# Mutating a minibinder against a Janibacter PaaI family thioesterase

The surface covered by this binder, on a PaaI family thioesterase from Janibacter, combines strand edges, short loops and the end of a helix. It offers hydrophobic side chains and exposed backbone, bordered by charged residues.

Target sequence: MGSPPHESNLCGGCRAAGRCRLGLRTWEISDEGVVVRGACPATWTGGPSIAHGGWTAAAFDDVVGRTVRATGVRSVTAHLGVDFVLPVPVENELVIRARITGAEGRRRFVEAVLELAGTGEVLARADATMVVVDDRHYDRHRAHMDERAAGERGEAPHAR

The starting design is an 80-residue minibinder: NKFSKMTFEEVVEKVKKEKGSDSDNEQMAIILLRLRIMKIMQERMKRSDEYSDEKLEEIYEQLSKMTLKQLFRALIKLEQ

Folding the sequences together gives this model.
């Protein structure tokens, strides 16, 4: 089966393996957003036992997009700001809590916090501006890119 | 804290009072009601072993078409 990496719209490359390549394992919808649990894989290390800042940013991007998706709409990230508070250890249990803080037209504002699960200690924070897109807009963009590529490349790698 | 006992107008006014009084506040009421419904649905699906991302996506699509009033009525029915 052609397996587009979008069966979980935020964890597209890991569908066949049944797990997220960012190490995010579970998610729960909350009253204001989502709570995601997991651990940074050791392959994402940027120093001795410490996650690359890029992993932290990617994890936040995944979670904030997932947060807006839980409200029934698709979106793309327009802005992601990350405050790195403390080193993020690889292979340690983490919790990312995100909440929708506002809406203006097609914009959605999301705040998120990454915590060490055992202590609740805050390791990083994020703020995001997400822009709602409809399914027809996304489908037209994909069709346009397919025509330019002569049918090569199955989907937009940043489809959120 | 029990939206099922409030009228539609009372819910809208409560949200406006807490977050202002424009169309953006009505959007937030819709967003929060969708989240409450999705939370209930996800919890039920996890308990029944019927959970899947595809099933959640179907519910997302249904909720995306509902007005504030329809969402409120759906929530009341779910909590019965």
């Amino acid at each position: 089966m052609g397996s587009p990496p979008h069966e979980s719209n935020l964890c597209g490359g890991c569908r066949a393996a049944g797990r997220c390549r960012l190490g995010l394992r579970t998610w729960e919808i909350s009253d204001e957003g989502v709570v995601v649990r997991g651990a940074c894989p050791a392959t994402w290390t940027g120093g001795p036992s410490i996650a690359h800042g890029g992993w932290t940013a990617a994890a936040f991007d995944d979670v904030v997009g997932r947060t807006v998706r839980a409200t029934g709409v698709r979106s793309v990230t327009a802005h992601l700001g990350v405050d790195f508070v403390l080193p993020v250890p690889v292979e340690n249990e983490l919790v990312i809590r995100a909440r929708i803080t506002g809406a203006e037209g097609r914009r959605r504002f999301v705040e998120a916090v990454l915590e060490l699960a055992g202590t609740g200690e805050v390791l990083a924070r994020a703020d995001a501006t997400m822009v709602v897109v409809d399914d027809r807009h996304y489908d037209r963009h994909r069709a346009h890119m397919d025509e330019r590529a002569a049918g090569e490349r199955g989907e937009a790698p940043h489809a959120r | 804290n029990k939206f099922s006992k409030m009228t539609f107008e009372e819910v809208v006014e409560k949200v406006k009072k807490e977050k202002g009084s424009d169309s953006d506040n009505e959007q937030m009421a819709i967003i929060l009601l969708r989240l409450r419904i999705m939370k209930i649905m996800q919890e039920r699906m996890k308990r029944s072993d019927e959970y899947s991302d595809e099933k959640l996506e179907e519910i997302y699509e249904q909720l995306s078409k509902m007005t504030l009033k329809q969402l409120f009525r759906a929530l009341i029915k779910l909590e019965q």

The binder's second helix runs across target residues Trp27 to Gly33, Ala70, Thr71 and the region from Ile100 to Arg108. Its third helix meets the target's Trp27, Arg69 and Ala70. All structures and outcomes here come from computation, and none is measured. Each trial mutates the parent, meaning the best binder so far, and is compared with it.

Trial 1. Predicted binding strength for the p.Tyr60Leu variant is higher than for the parent. Tyr60, in the third helix, packs against the target's Arg69 and Ala70. Leucine keeps that packing and adds target Gly72, while binder Lys39 gains a salt bridge to target Asp31. A compact aliphatic side chain may settle against this helix end more easily than an aromatic ring. The variant becomes the parent.

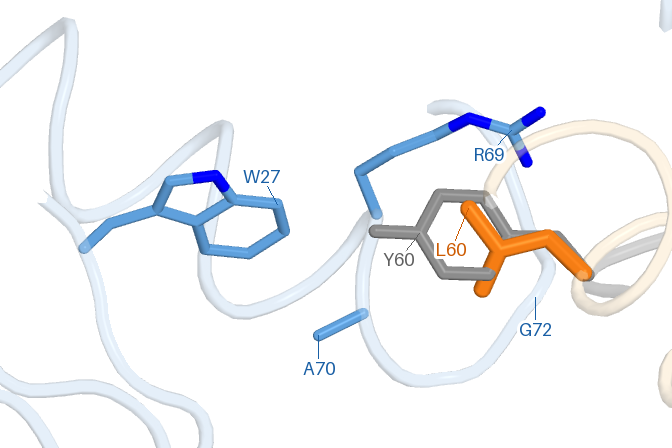
The p.Tyr60Leu site with target Trp27, Arg69, Ala70 and Gly72, showing the old side chain in gray, the new one in orange and the target's residues in blue. Here and below, any dashes link polar atoms that lie close in one sampled model; the text counts only contacts that most of the models share.

Trial 2. Judged against the parent, p.Gln27Glu/p.Glu57Gln confers essentially no change in predicted binding. In the second helix, position 27 trades a hydrogen bond to the backbone of target Gly105 for packing and a salt bridge with target Arg108. In the third, position 57 trades salt bridges with target Arg69 and Arg74 for a hydrogen bond to Arg69. The changes may offset each other, or each may matter little. The parent stays.

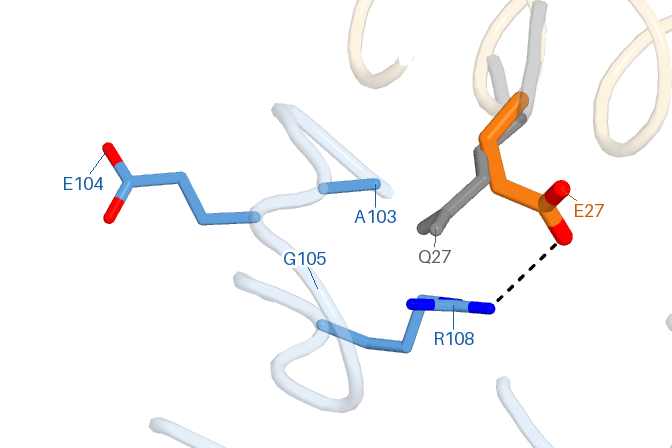
The p.Gln27Glu site with target Ala103, Glu104, Gly105 and Arg108.

Trial 3. Binding is modelled for p.Leu32Val/p.Asp53Tyr, which neither helps nor hurts appreciably. Binder Leu32 only grazes target Asp31, and valine makes no lasting contact. Asp53, in the third helix, brushes the target's Ser8 and Asn9, whereas tyrosine lies against Pro5, His6, Asn9 and Trp27. Binder Lys46, meanwhile, loses its hydrogen bond to the Trp27 backbone. The added packing brings no net benefit, and neither mutation is kept.

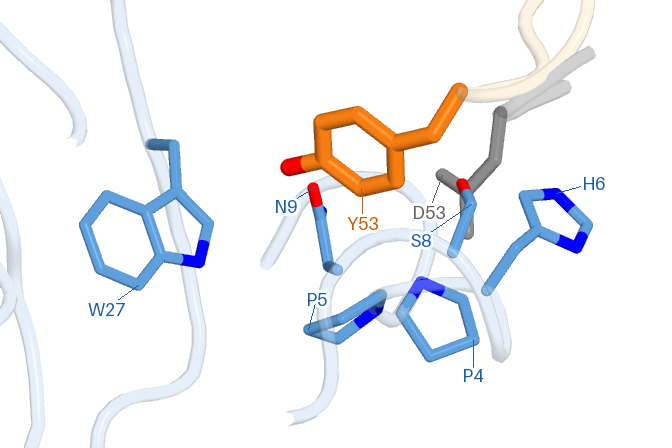
The p.Asp53Tyr site with target Pro5, His6, Asn9 and Trp27.

Trial 4. Should p.Glu57Gly be made, recognition of the target is predicted to continue much as before. Removing the side chain removes the salt bridges to target Arg69 and Arg74. They appear dispensable, perhaps because ion pairs near solvent gain little over interacting with water. The parent keeps Glu57.

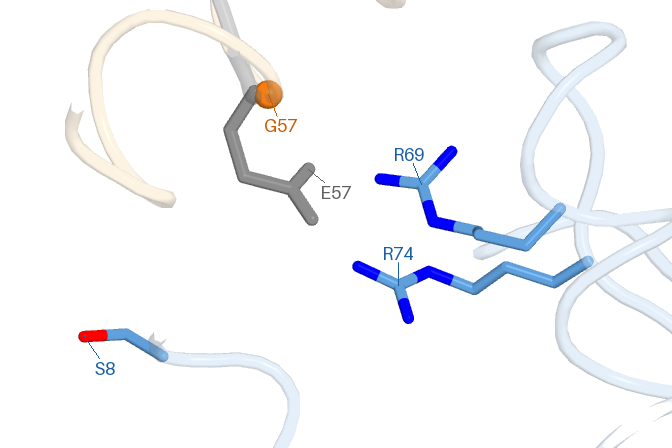
The p.Glu57Gly site with target Ser8, Arg69 and Arg74.

Trial 5. Once p.Arg34Phe/p.Leu56Trp is introduced, the binder is expected to be neither tighter nor weaker. Arg34, in the second helix, packs on target Thr71 and hydrogen-bonds to its backbone. Phenylalanine cannot make that bond but covers target Ala70, Thr71 and Gly72. Position 56 shifts from target Trp27 to Ile29. Elsewhere, binder Leu32 and Glu61 gain contacts while Met28 and Leu35 lose some. The interface seems rearranged at little net cost, and the parent stands.

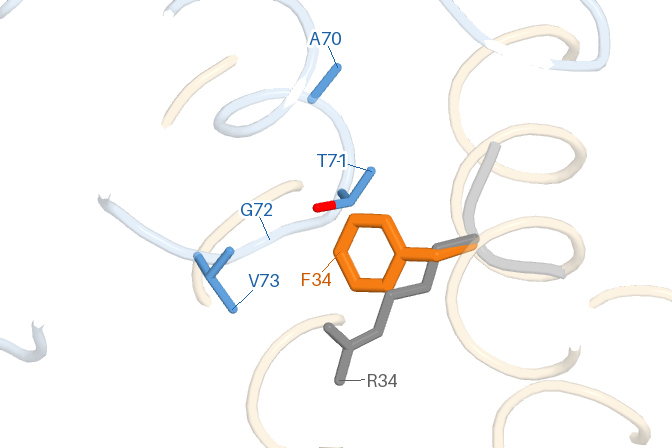
The p.Arg34Phe site with target Ala70, Thr71, Gly72 and Val73.

Trial 6. For p.Asp53Gly/p.Leu56Ile, the prediction is no real change from the parent. Glycine, like aspartate, only skims the target's Ser8 and Asn9, and isoleucine takes over leucine's packing on target Trp27. Either branched hydrocarbon apparently suits that ring. The pair is set aside.

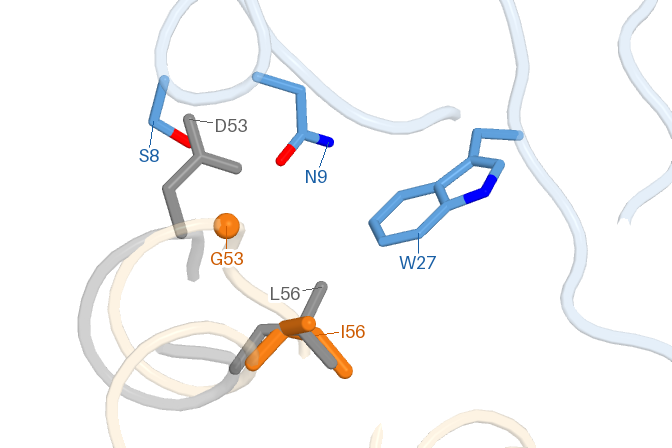
The p.Asp53Gly and p.Leu56Ile sites with target Ser8, Asn9 and Trp27.

Trial 7. Predicted binding strength for p.Leu35Val/p.Asp53Leu is far lower than for the parent. Leu35, in the second helix, sits between the target's Asp31–Gly33 loop and its Ala70 and Thr71. The variant cannot be placed reliably on the target, so its contacts are unknown. Since position 53 has tolerated both tyrosine and glycine, the likelier cause is valine, which is shorter and less suited to a helix, though it is not tested alone. Both mutations are dropped.

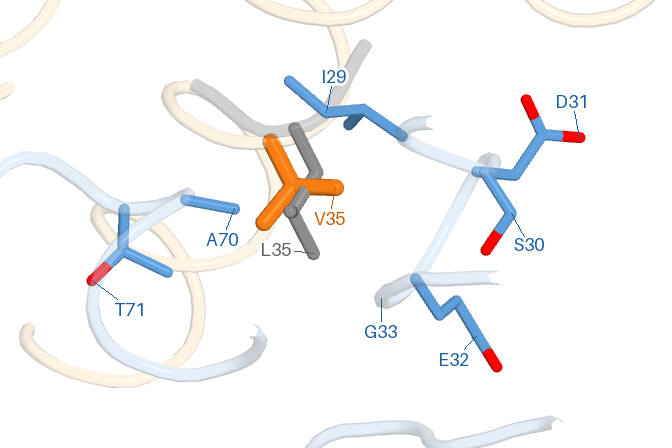
The p.Leu35Val site with target Asp31, Glu32, Gly33, Ala70 and Thr71.

Trial 8. Relative to the parent, p.Asp53Glu leaves predicted binding about the same. The longer side chain keeps the negative charge and merely brushes target Asn9, much as aspartate brushes Ser8 and Asn9. Asp53 stays in the parent.

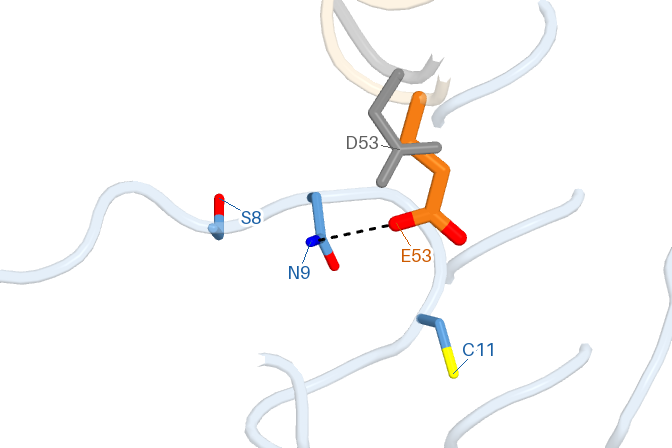
The p.Asp53Glu site with target Ser8, Asn9 and Cys11.

Trial 9. Binding is modelled for p.Leu35Lys/p.Gln42Glu, which hurts it severely. No dependable binding arrangement emerges. Lysine puts a charge where leucine packs, and glutamate lacks the amide with which Gln42, further along the helix, can donate hydrogen bonds to the backbone of target Trp27 and Ile29. Either change could be responsible, and neither is kept.

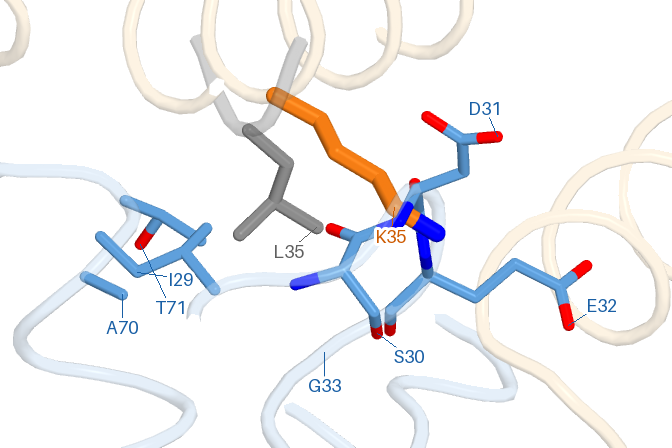
The p.Leu35Lys variant laid onto the parent's pose, with target Asp31, Glu32, Gly33, Ala70 and Thr71.

Trial 10. With p.Leu35Glu/p.Glu57Asp, recognition of the target is expected to deteriorate sharply. The variant has no trustworthy docked structure. Position 57 has already lost its salt bridges without penalty, so suspicion falls on Glu35, which would bury a negative charge beside the target's acidic Asp31 and Glu32. The parent is retained.

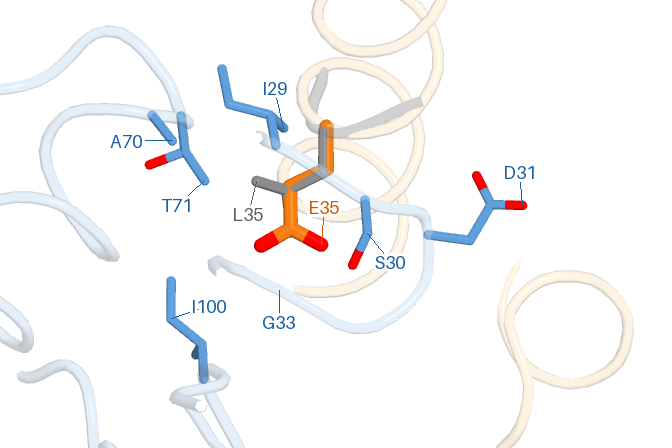
The p.Leu35Glu site with target Asp31, Gly33, Ala70 and Thr71.

Trial 11. Once p.Arg34Ser is introduced, the design becomes a much weaker binder in the prediction, and its placement is uncertain. Serine is probably too short to reproduce arginine's packing and hydrogen bond at target Thr71. Because phenylalanine is tolerated in trial 5, bulk seems more important here than charge. Arg34 remains.

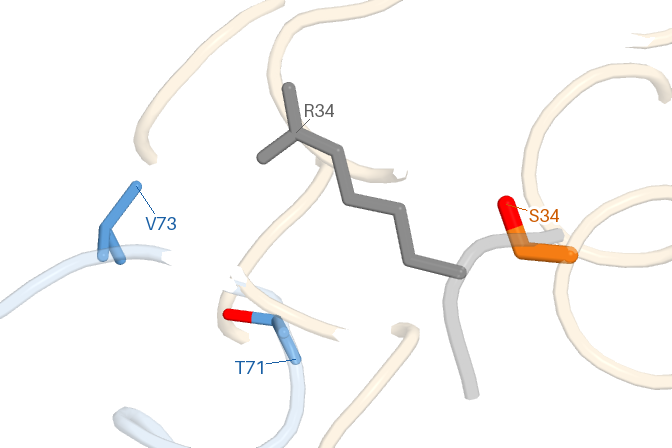
The p.Arg34Ser variant laid onto the parent's pose, with target Thr71 and Val73.

Trial 12. For p.Met38Tyr, the computed result is a large regression from the parent. Met38, in the second helix, rests on target Ile29, and tyrosine reaches Ala70 as well. However, binder Gln42 loses its hydrogen bond to the target's Trp27 backbone, Leu35 loses target Asp31, and Met28 loses target Ala103. The rigid ring may wedge the helix away from the surface. It is not kept.

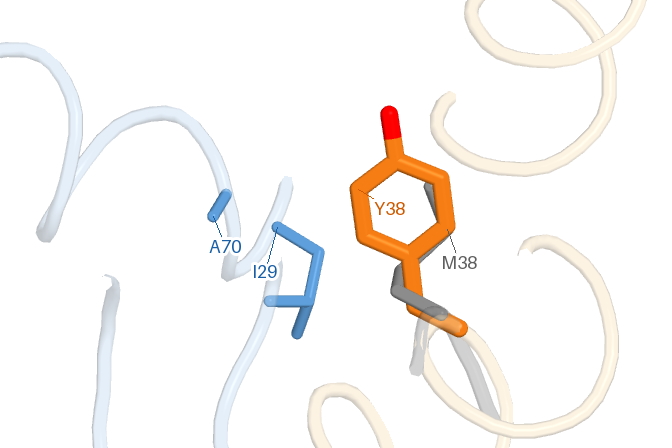
The p.Met38Tyr site with target Ile29 and Ala70.

Trial 13. Predicted binding strength for p.Gln27Glu alone is level with the parent. Glutamate gives up the hydrogen bond to target Gly105, packs on target Ala103 and Arg108, and forms a salt bridge with the latter. The exchange looks even, which suggests that trial 2 hides no large opposing effects. Gln27 stays.

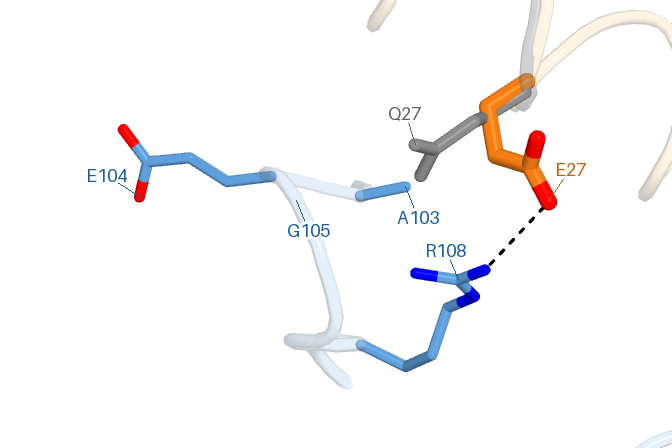
The p.Gln27Glu site with target Ala103, Glu104, Gly105 and Arg108.

Trial 14. Judged against the parent, p.Glu54Asp/p.Ser64Gly confers improved predicted binding. Both sites lie in the third helix. Neither acid at 54 holds a steady target contact, and packing on target Gly72 fades when Ser64 becomes glycine. Elsewhere, binder Glu61 gains a salt bridge with target Arg74, and Leu63 packs on target Thr71. The helix may settle closer, but the mutated residues' own contacts do not explain the gain. Both mutations enter the parent.

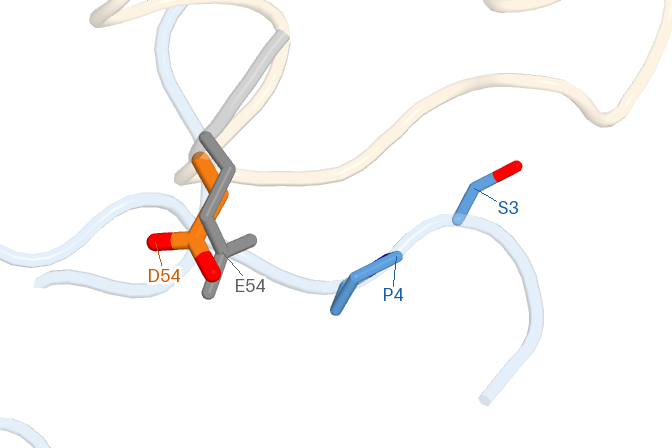
The p.Glu54Asp site with target Ser3 and Pro4.

Trial 15. Binding is modelled for p.Ser4Val, which makes little difference. This residue, in the binder's N-terminal loop, grazes target Glu32 as serine and target Thr101 as valine. It is probably too peripheral for extra hydrophobicity to count, and serine is retained.

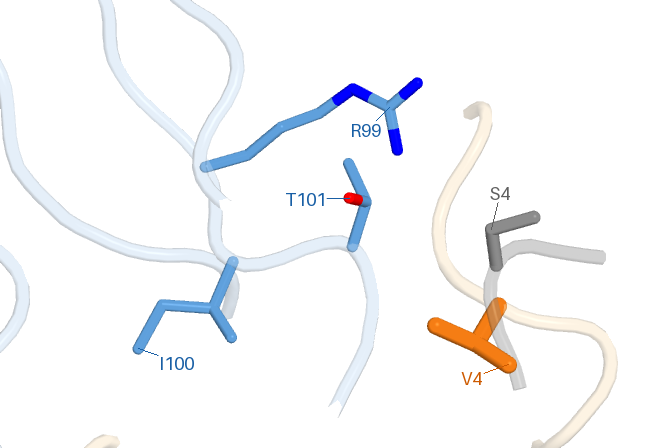
The p.Ser4Val site with target Arg99, Ile100 and Thr101.

Trial 16. Should p.Asn1Leu/p.Leu35His be made, recognition of the target is predicted to deteriorate greatly. Residue 1 has no stable target contact in either form. Histidine keeps all of Leu35's packing partners and adds hydrogen bonds to the backbone of target Gly33 and Thr67, while binder Met28 loses target Ile100. Those bonds may fail to repay the cost of burying a polar ring of a different shape. The pair is discarded.

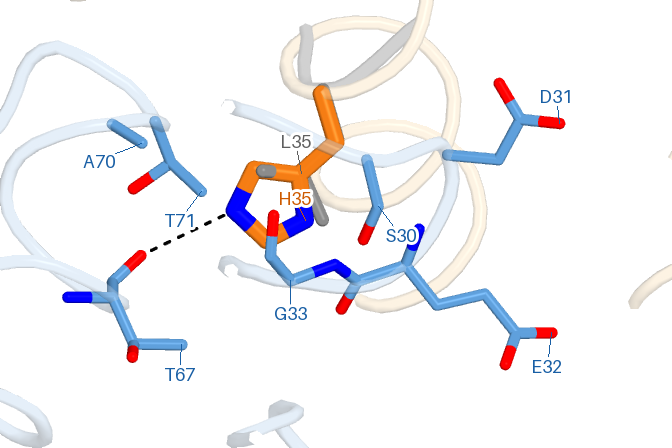
The p.Leu35His site with target Asp31, Glu32, Gly33, Thr67, Ala70 and Thr71.

Trial 17. Once p.Met38Ala/p.Asp53Glu is introduced, the design is expected to become a tighter binder. Alanine still packs on target Ile29, which binder Leu56 now also reaches, although Leu63 leaves target Thr71. Position 53 moves from packing on target His6 to hydrogen bonding with target Asn9 and Trp27. A smaller residue at 38 may let the helices approach, consistent with the loss seen for tyrosine. Glu53 alone is neutral in trial 8, but on a different parent, so the credit cannot be divided with certainty. Both are carried forward.

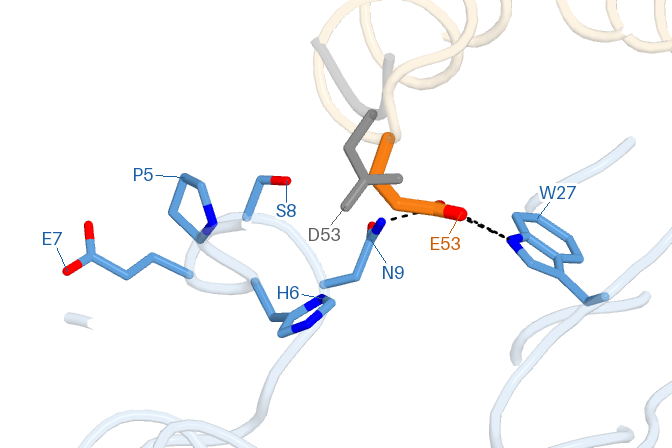
The p.Asp53Glu site with target His6, Ser8, Asn9 and Trp27.

Trial 18. For p.Asp24Pro/p.Ile59Thr, predicted binding is close to the parent's. Asp24, in the second helix, skims target Ala103 to Gly105, and proline only Ala103. Removing a negative charge near target Glu104 brings no evident gain. Position 59 makes no lasting target contact either way, while binder Lys46 loses its bond to the target's Trp27 backbone and Leu56 loses target Ile29. The parent is unchanged.

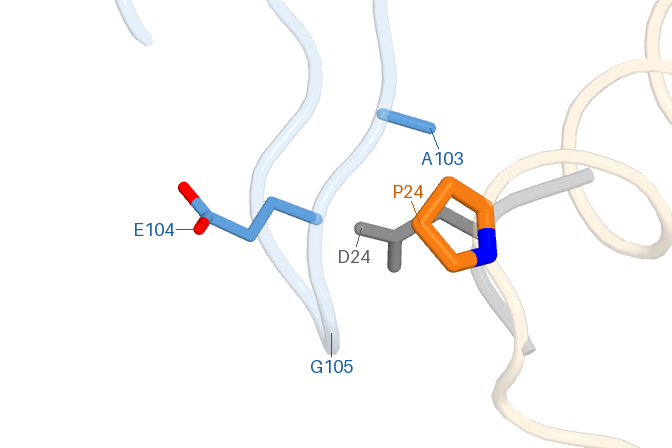
The p.Asp24Pro site with target Ala103, Glu104 and Gly105.

Trial 19. Binding strength for p.Glu10Gln/p.Lys39Arg is computed to be about level with the parent. Position 10, in the first helix, has no steady target contact. Arginine keeps Lys39's packing on target Ile29, Ser30 and Asp31 and adds a salt bridge to Asp31. Either long basic side chain seems adequate, and the pair is not adopted.

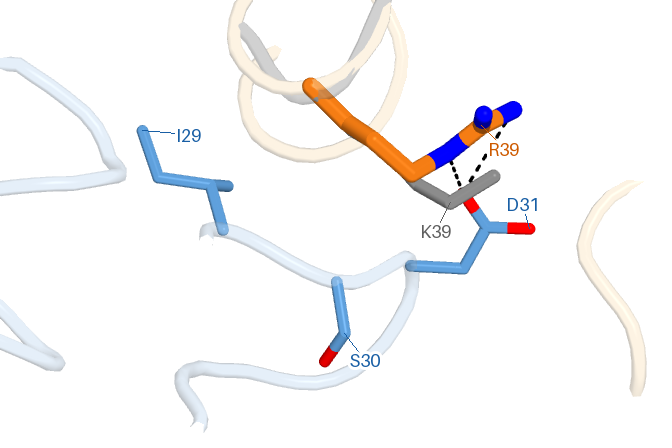
The p.Lys39Arg site with target Ile29, Ser30 and Asp31.

The best design overall is the one from trial 17, carrying p.Met38Ala/p.Asp53Glu/p.Glu54Asp/p.Tyr60Leu/p.Ser64Gly. It is predicted to bind far better than the starting design, through a confidently modelled interface.

Final sequence: NKFSKMTFEEVVEKVKKEKGSDSDNEQMAIILLRLRIAKIMQERMKRSDEYSEDKLEEILEQLGKMTLKQLFRALIKLEQ

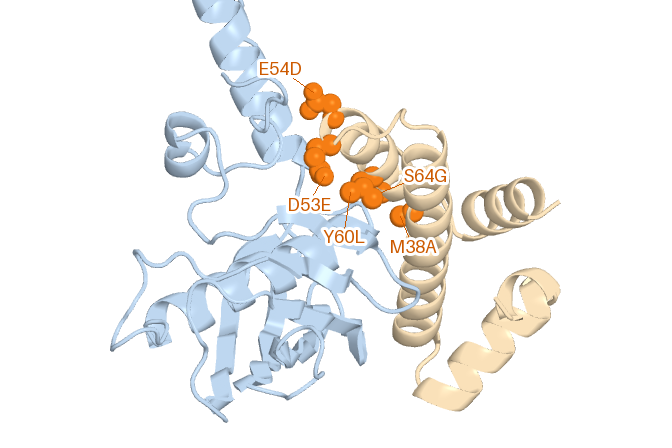
The final complex, with the target in pale blue, the binder in pale orange and side chains that differ from the start as orange spheres.

For this target, the predictions favor a close-fitting second helix. It should carry leucine at 35, between the target's Asp31–Gly33 loop and Ala70 and Thr71, a large side chain at 34 against target Thr71, and probably a small one at 38 over target Ile29. Binder Gln42 supplies hydrogen bonds to the target's strand backbone, while Met28 and Ile31 cover the Ile100 to Arg108 region, though none of these is tested alone. In the third helix, the predictions favor leucine over tyrosine at 60 and accept varied hydrophobic residues at 56. Asp54 with Gly64, and Glu53 with Ala38, are supported as pairs.

Salt bridges at binder positions 27, 39 and 57 appear to offer little. The changes to avoid are serine at 34, tyrosine at 38, and shorter, polar or charged replacements for Leu35, each of which accompanies a large predicted loss, albeit always alongside a second mutation.